# Tuning a minibinder against CoA transferase subunit A

The target is bacterial CoA transferase subunit A: MIQAGSMGLPFLAVRGLLHSDILTYRPDLLVQENPFNPGERVVVAQPIRPDVAVFHALKADHWGNAITPGHRDDLMMARAARRVIVTAEEIVDGELSRRAVGDDTFLPALDVDVVAQVPLGAHPCGFGVVYDRDEDHCQEYLEAAKSADGFQRYLERYVYGVRDHAEYLERVDAAAREHRR

The starting binder is: RKYVVENVSRYVLDDGSVVLVFKDENGNVVALLVIDPKDGRISKAYIADDDKDVDEDVVKLLR

The two are predicted to dock like this:
Amino acid sequence: MIQAGSMGLPFLAVRGLLHSDILTYRPDLLVQENPFNPGERVVVAQPIRPDVAVFHALKADHWGNAITPGHRDDLMMARAARRVIVTAEEIVDGELSRRAVGDDTFLPALDVDVVAQVPLGAHPCGFGVVYDRDEDHCQEYLEAAKSADGFQRYLERYVYGVRDHAEYLERVDAAAREHRR
Amino acid sequence: RKYVVENVSRYVLDDGSVVLVFKDENGNVVALLVIDPKDGRISKAYIADDDKDVDEDVVKLLR
Repeated sequence: MIQAGSMGLPFLAVRGLLHSDILTYRPDLLVQENPFNPGERVVVAQPIRPDVAVFHALKADHWGNAITPGHRDDLMMARAARRVIVTAEEIVDGELSRRAVGDDTFLPALDVDVVAQVPLGAHPCGFGVVYDRDEDHCQEYLEAAKSADGFQRYLERYVYGVRDHAEYLERVDAAAREHRR
Repeated sequence: RKYVVENVSRYVLDDGSVVLVFKDENGNVVALLVIDPKDGRISKAYIADDDKDVDEDVVKLLR
């Protein structure tokens, strides 16, 4: 499962982009007529190579090494992608070691182009053992998504009305305080 | 070349697309993602040492 950072766009996490192959544009699919059965059409695809893949990581260093929780699919996808962006909970000063990862996945710097620090970057999804899923926010999203007007108001509050991830998190915190009242 | 980014900024285009802008410590744009907020799909992605041109509508937002 690929875990992409939300970067203040919570619908990326909740709509299951974590289960999609790629956050990319795919112009490489072709449709052509079957020469053996005229009138039948088949899809002809080049091998899947994403233009850009985005991963969310536990840690990254200044050389581009990253540690992601769990699945080895991240490494395979990073090697397939033309360009790789990592969003990380923490950027550490020292160089990360492949030997220190335990059960997590090491993404070597050779496979990474950009590292960005985005604390709580998987929000509202949980992320490894670092934080749990934000159930209240997920419920707000699901209720909002029941109608076009509700979803538009959700986007205005959490997407269009914020300038960066820090402002997104402030909006989430304000909503959580309202629910506790 | 590796880019390290501390902040990711957000802009909204006239058609409602969201642009995530990755700037280095000197303020230079090193990556862009253009995202459709309705379905979460990335419609364009640029990294600074790529040979692809940046969309002019996006360039206007970065001035």

All structures and binding outcomes here are computed predictions, not experimental measurements.

## Trial 1

The starting binder, our first reference, takes two mutations: valine 4 to alanine and arginine 10 to tyrosine. Val4 rests on target His62, and Arg10 hydrogen-bonds to the target backbone at Gly8, Tyr158 and Val159. Could these mutations boost binding?

No, predicted binding stays about level, and the reference stands. Tyr10 gives up those bonds but reaches target Phe11 and His165, perhaps an even trade.

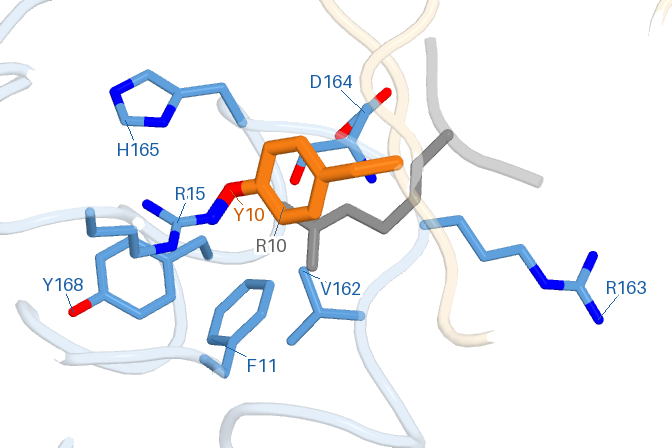
Arginine 10 to tyrosine near target Phe11 and His165, with the old side chain gray, the new one orange and target residues blue. Throughout, dashed lines are the polar contacts of just the one model drawn; the text counts only contacts that most of the models share.

## Trial 2

We change valine 5 to isoleucine, phenylalanine 22 to glutamine and aspartate 50 to glutamate. Val5 pairs with the target's Val115 strand, Phe22 touches target Met7, Ile85 and Ala116, and Asp50 has no steady partner. What is the net effect?

A large predicted loss, with no reliable pose to inspect. A polar glutamine may suit that greasy patch poorly.

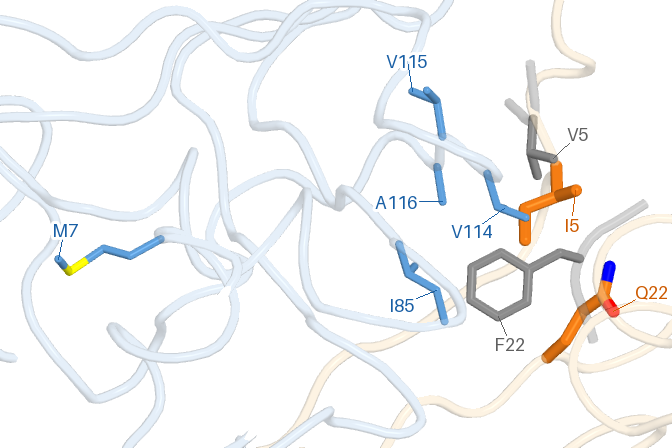
Valine 5 to isoleucine and phenylalanine 22 to glutamine, beside target Met7, Ile85 and Ala116.

## Trial 3

Arginine 10 goes to glutamine, and isoleucine 47, which lies against target Arg83 and Ile85, to valine. Would binding suffer?

No, it is predicted to improve, and this becomes the reference. Val47 keeps both partners, while Gln10 bonds to the target backbone at Val159 and Val162. A neutral amide may fit better beside target Arg163, though neither mutation is tested alone.

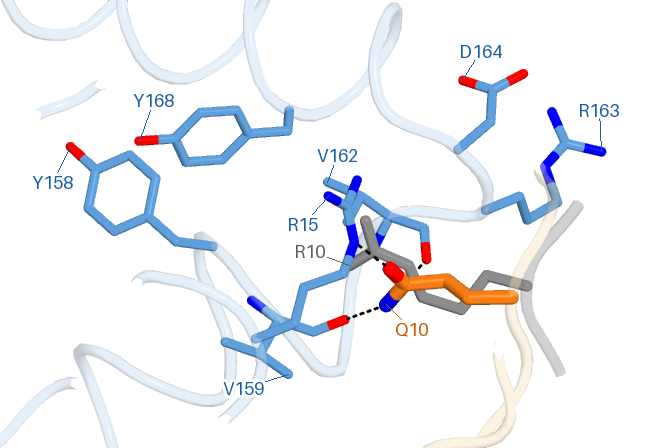
Arginine 10 to glutamine, near target Val159, Val162 and Arg163.

## Trial 4

Take valine 8 to isoleucine, aspartate 39 to threonine and serine 43 to valine. Only Val8 meets the target, grazing Ala116, Val118 and their surroundings. Is the variant affinity-enhancing, affinity-reducing or neutral?

Affinity-enhancing in the prediction, so all three carry forward. The pose shifts and binder Val5 settles against target Val115, but the mutated residues form no firm contacts that explain the gain.

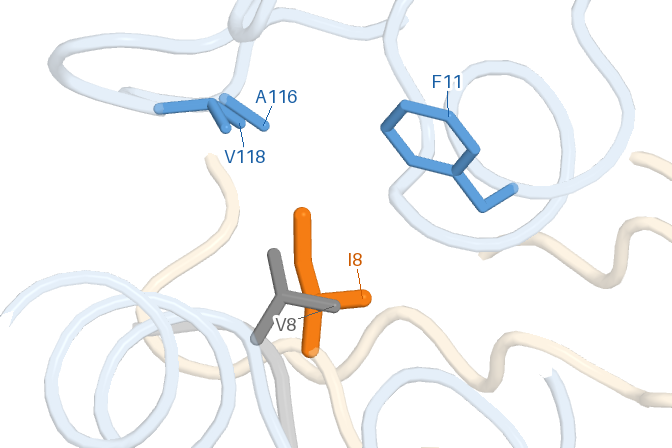
Valine 8 to isoleucine, near target Phe11, Ala116 and Val118.

## Trial 5

We change glutamine 10 to threonine, glycine 16 to proline and arginine 41 to lysine. Gln10 holds its backbone bonds, while Gly16 and Arg41 skim target Tyr160 and Ala13. True or false: this variant would outperform the reference.

False, it is predicted to underperform. Pro16 now leans on target Tyr160, but Thr10 seems too short to make glutamine's side-chain bonds.

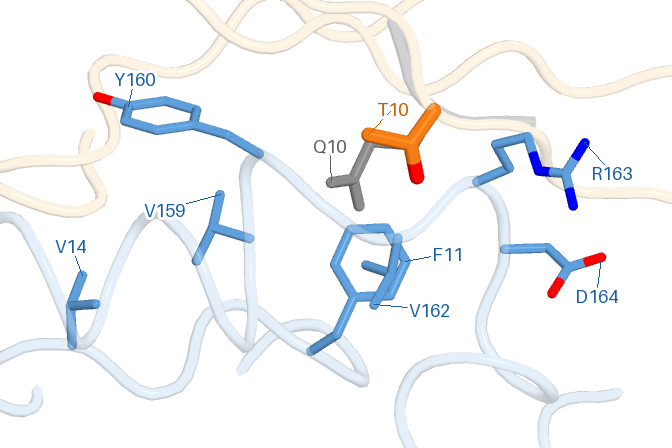
Glutamine 10 to threonine, near target Phe11, Val159 and Arg163.

## Trial 6

Now glutamine 10 goes to methionine, alanine 31 to valine and isoleucine 42 to leucine. Ala31 and Ile42 brush target Ile85 and Val54. Could this strengthen binding?

No, it likely weakens it. All three new side chains add packing, yet methionine cannot donate Gln10's hydrogen bonds, which may matter more.

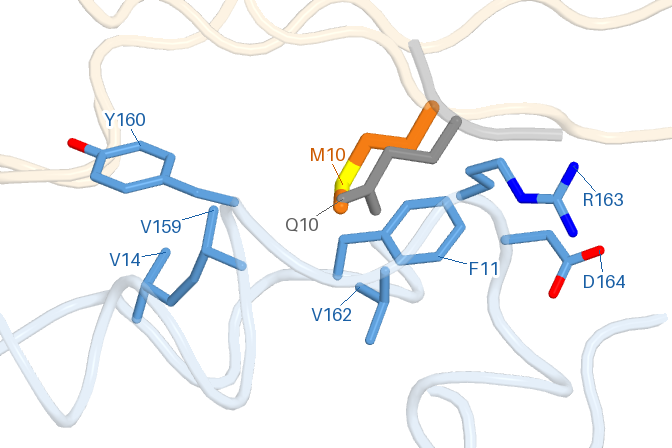
Glutamine 10 to methionine, near target Phe11, Val159 and Val162.

## Trial 7

The mutations are valine 5 to tyrosine, valine 34 to leucine and glycine 40 to phenylalanine. Val5 sits on target Val115 and Ala116, Gly40 grazes target Leu9 and Ala13, and Val34 makes no lasting contact. How does binding change overall?

The prediction is a net loss. Phe40 finds target Tyr141, but Tyr5 loses valine's packing and shifts its backbone pairing to target Gln117, suggesting that bulk fits poorly here.

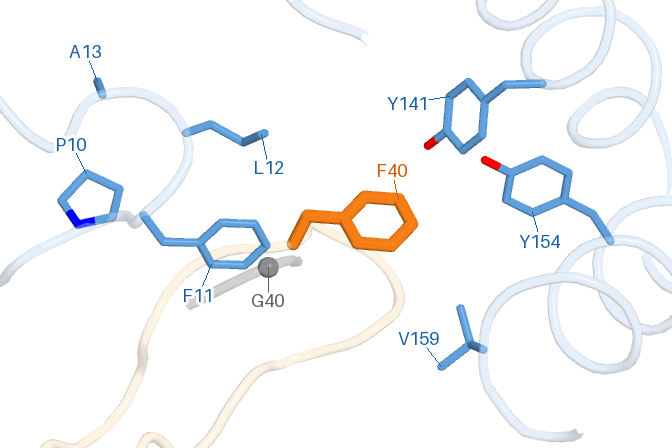
Glycine 40 to phenylalanine, near target Ala13 and Tyr141.

## Trial 8

Valine 5, paired with target Val115, goes to methionine, and lysine 38, lying on target Phe151, to serine. Would binding be hurt?

Yes, it is expected to suffer. Both new residues make only glancing contact, and binder Tyr3 loses its backbone bond to target Asp113. Compact valine probably supports the strand pairing better.

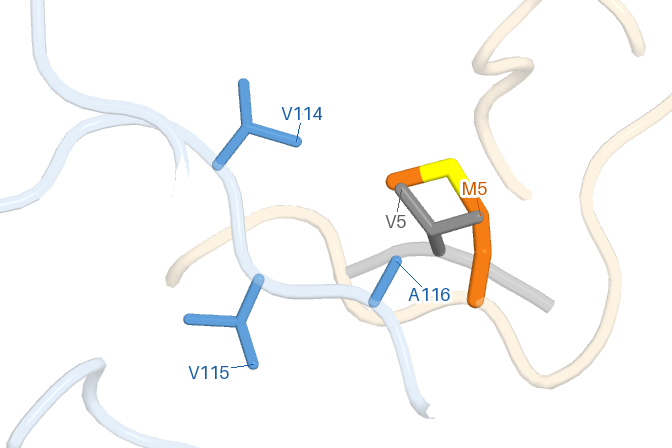
Valine 5 to methionine, beside target Val114, Val115 and Ala116.

## Trial 9

We change lysine 38 to alanine, isoleucine 42 to valine and aspartate 50 to histidine. Lys38 covers target Phe151, Ile42 skims target Val54, and in this reference Asp50 forms a salt bridge with target Arg82. Would you class this as enhancing, reducing or neutral?

Predicted affinity is reduced. Val42 meets target Val52 and His50 bonds to target Arg82's backbone, apparently too little to replace the salt bridge and lysine's packing.

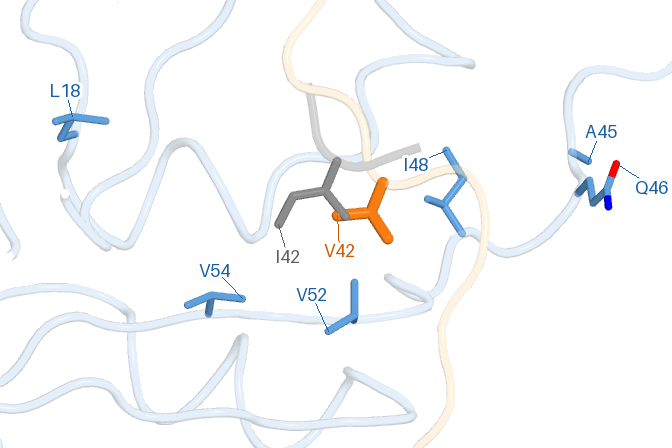
Isoleucine 42 to valine, near target Val52 and Val54.

## Trial 10

Glutamine 10 returns to arginine, with valine 43 to threonine and valine 54 to aspartate. Of these, only Gln10 engages the target. True or false: this beats the reference.

False, predicted binding falls. Arg10 bonds to target Tyr158 instead of Val159 and Val162, consistent with glutamine fitting better.

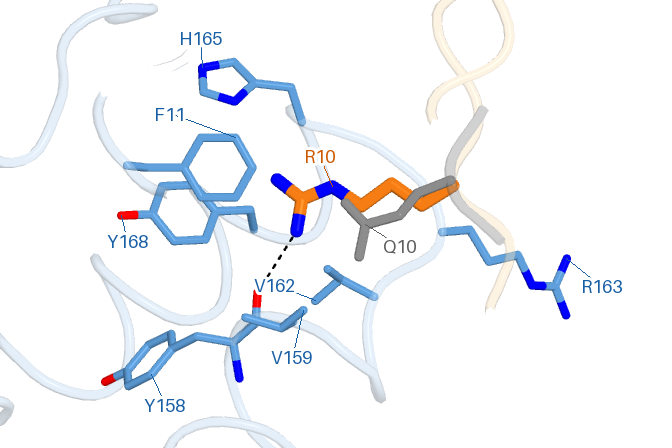
Glutamine 10 to arginine, near target Tyr158, Val162 and Arg163.

## Trial 11

Take tyrosine 3 to arginine, glycine 40 to alanine and lysine 44 to arginine. Tyr3 pairs with target Asp113 and Val115 and touches Val114; the others have little or no contact. Could binding rise?

No, it likely stays level. Arg3 loses the pairing, but Ala40 meets target Phe11 and binder Val5 gains a backbone bond to target Gln117, which may compensate.

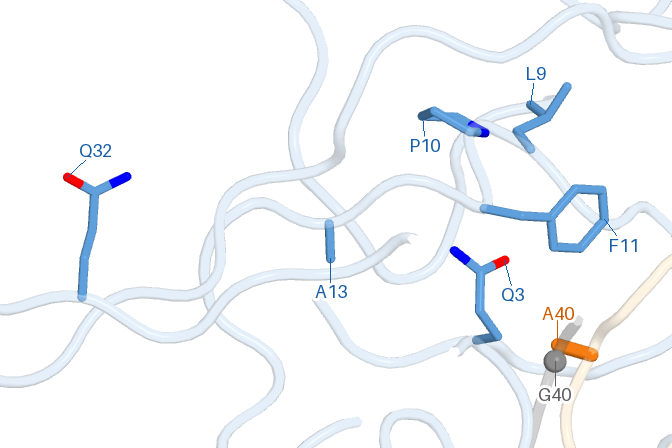
Glycine 40 to alanine, near target Leu9, Phe11 and Ala13.

## Trial 12

We change tyrosine 3 to glutamate, valine 12 to tryptophan and aspartate 50 to leucine. Tyr3 pairs with the target strand, Val12 touches target Tyr160, and Asp50 bridges to target Arg82. What is the net result?

A loss in modelled binding. Trp12 and Leu50 add packing, but the salt bridge and Tyr3's pairing vanish. Glu3 may also be repelled by target Asp113.

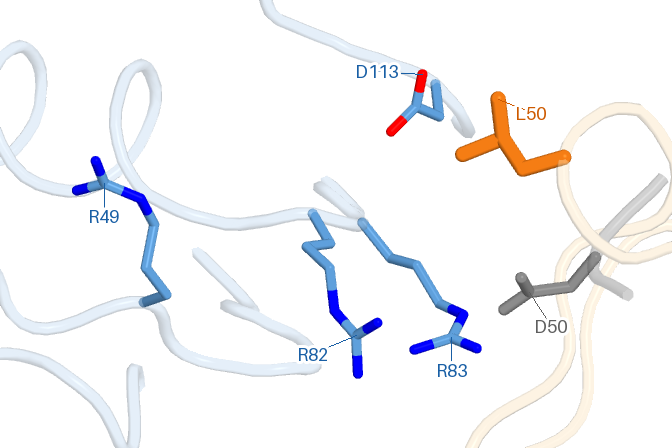
Aspartate 50 to leucine, near target Arg82, Arg83 and Asp113.

## Trial 13

Lysine 2 goes to tryptophan, isoleucine 35 to valine and arginine 41 to tyrosine. Lys2 bonds to the target backbone at Ala109 and Val112, while the others graze target Pro10 and Ala13. Would binding suffer?

Yes, according to the prediction. Trp2 trades those bonds for packing on target His62, Trp63 and Asp113, and Val35 and Tyr41 lose touch. The contacts do not single out a cause.

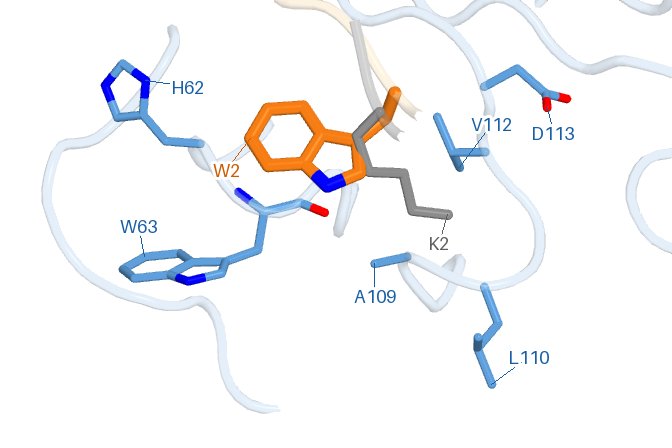
Lysine 2 to tryptophan, near target His62, Trp63 and Ala109.

## Trial 14

The mutations are lysine 2 to arginine, leucine 33 to valine and valine 47 to aspartate. Lys2 holds its backbone bonds, Leu33 touches target Val54, and Val47 touches target Arg83 and Ile85. Is affinity enhanced, reduced or unchanged?

It is predicted to fall sharply. Arg2 keeps lysine's bonds, so the likelier cause is packing lost at Val33 and Asp47. Despite its charge, Asp47 forms no salt bridge with target Arg83.

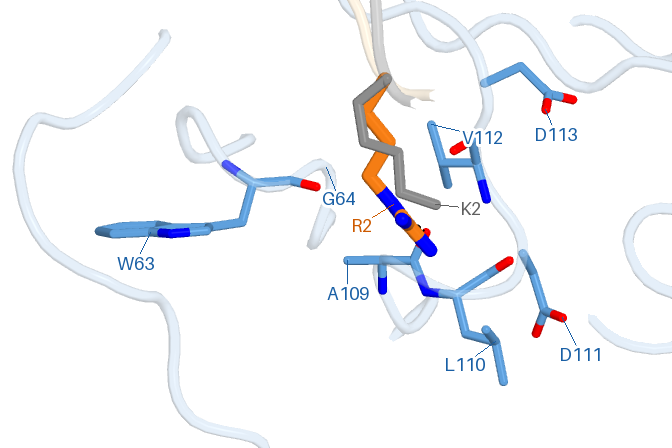
Lysine 2 to arginine, near target Trp63, Ala109 and Val112.

## Trial 15

We change glutamine 10 to glutamate, isoleucine 35 to leucine and alanine 48 to proline. Gln10 and Ala48 hydrogen-bond to the target, Ala48 through its backbone to Arg83, while Ile35 skims target Pro10. True or false: this variant comes out ahead.

False, predicted binding is far weaker. Glu10 gains a salt bridge with target Arg15 but cannot donate glutamine's bonds. Pro48, lacking a backbone NH, loses its bond too, and both losses may contribute.

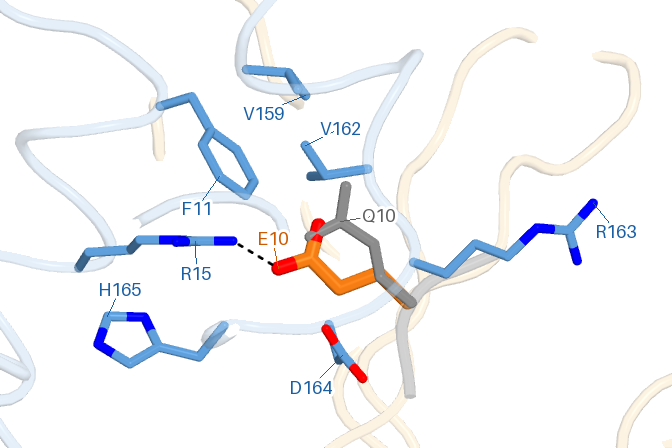
Glutamine 10 to glutamate, near target Arg15, Val159 and Val162.

## Trial 16

Take valine 4 to methionine, alanine 45 to serine and valine 59 to glutamine. Val4 now just brushes target His62 and Val115, Ala45 touches target Val52, and Val59 has no steady partner. Could this boost binding?

Yes, it likely does, and the variant becomes the reference. Met4 packs against both residues, Ser45 keeps its contact, and binder Leu33 and Ile42 settle onto target Val52. Methionine's reach plausibly helps, though it is not tested alone.

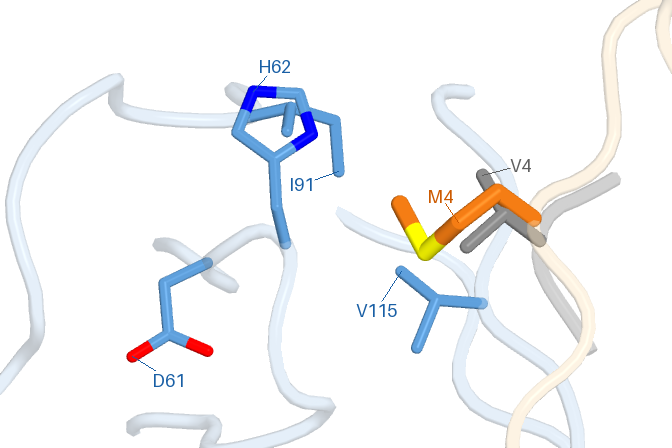
Valine 4 to methionine, beside target His62 and Val115.

## Trial 17

Lysine 2 goes to valine, threonine 39 to histidine and serine 45 to glycine. Lys2 bonds to target Ala109 and Val112, Ser45 touches target Val52, and Thr39 is free. What is the net effect?

Essentially none is predicted, so the reference stays. Val2 packs around target Trp63 and Val112, and Gly45's backbone bonds to target Arg82, perhaps offsetting the bonds lost at binder positions 2 and 48.

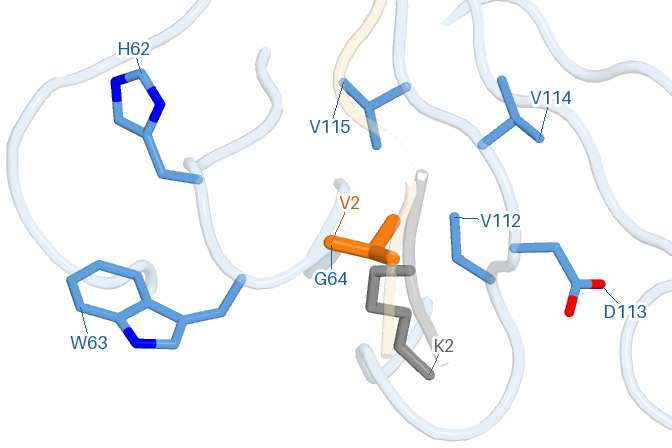
Lysine 2 to valine, near target Trp63, Val112 and Val114.

## Trial 18

We change leucine 20, which rests on target Leu9, to lysine, and alanine 48, bonded to target Arg83, to valine. Would binding suffer?

No, it is expected to hold steady, leaving the reference unchanged. Val48 keeps the backbone bond, and Lys20's new bond to target Met7 may balance the lost packing.

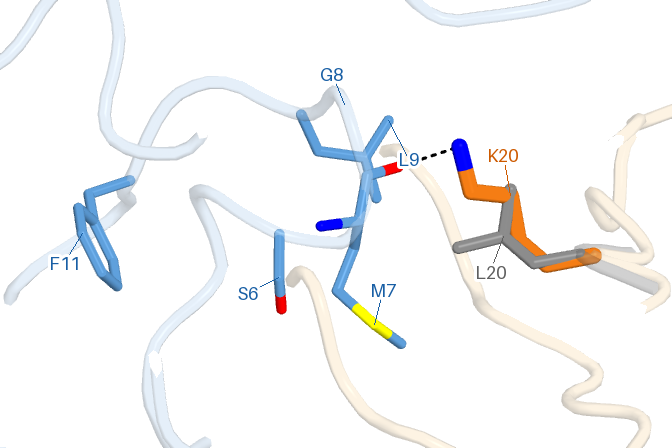
Leucine 20 to lysine, near target Met7 and Leu9.

## What the predictions favor

The best design combines the mutations of trials 3, 4 and 16, and is predicted to bind far better than the start, with a confidently modelled interface.

Its sequence is: RKYMVENISQYVLDDGSVVLVFKDENGNVVALLVIDPKTGRIVKSYVADDDKDVDEDVQKLLR

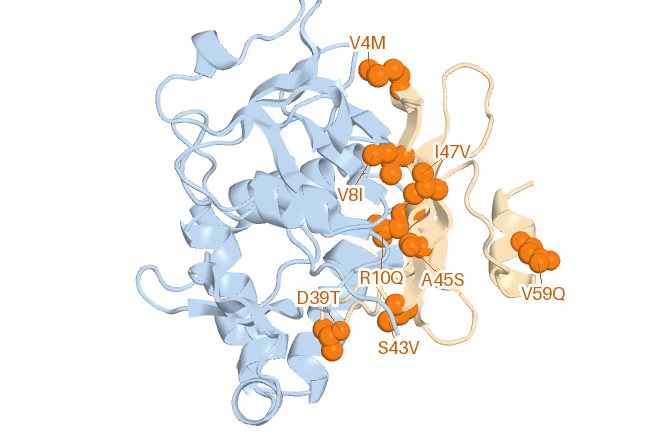
The final complex, with the target pale blue, the binder pale orange and side chains that differ from the start as orange spheres.

The predictions favor a first binder strand that pairs with the target at Asp113, Val115 and Arg163. Along it they prefer methionine at 4, against target His62, compact valine at 5, and glutamine at 10, donating hydrogen bonds to the target backbone. Binder Lys2 bonds to target Ala109 and Val112, although valine can stand in.

Elsewhere, packing dominates: binder Val12, Val18 and Pro37 meet target Tyr160, Lys38 lies on target Phe151, and Leu33, Ile42 and Val47 cover the target's Val52, Ile85 and Arg83 patch.

Since mutations come in groups, the cautions are inferences. The predictions disfavor enlarging binder position 5, shortening 38, placing an acid at 47 or proline at 48, and trading Gln10's hydrogen bonds for extra packing or charge.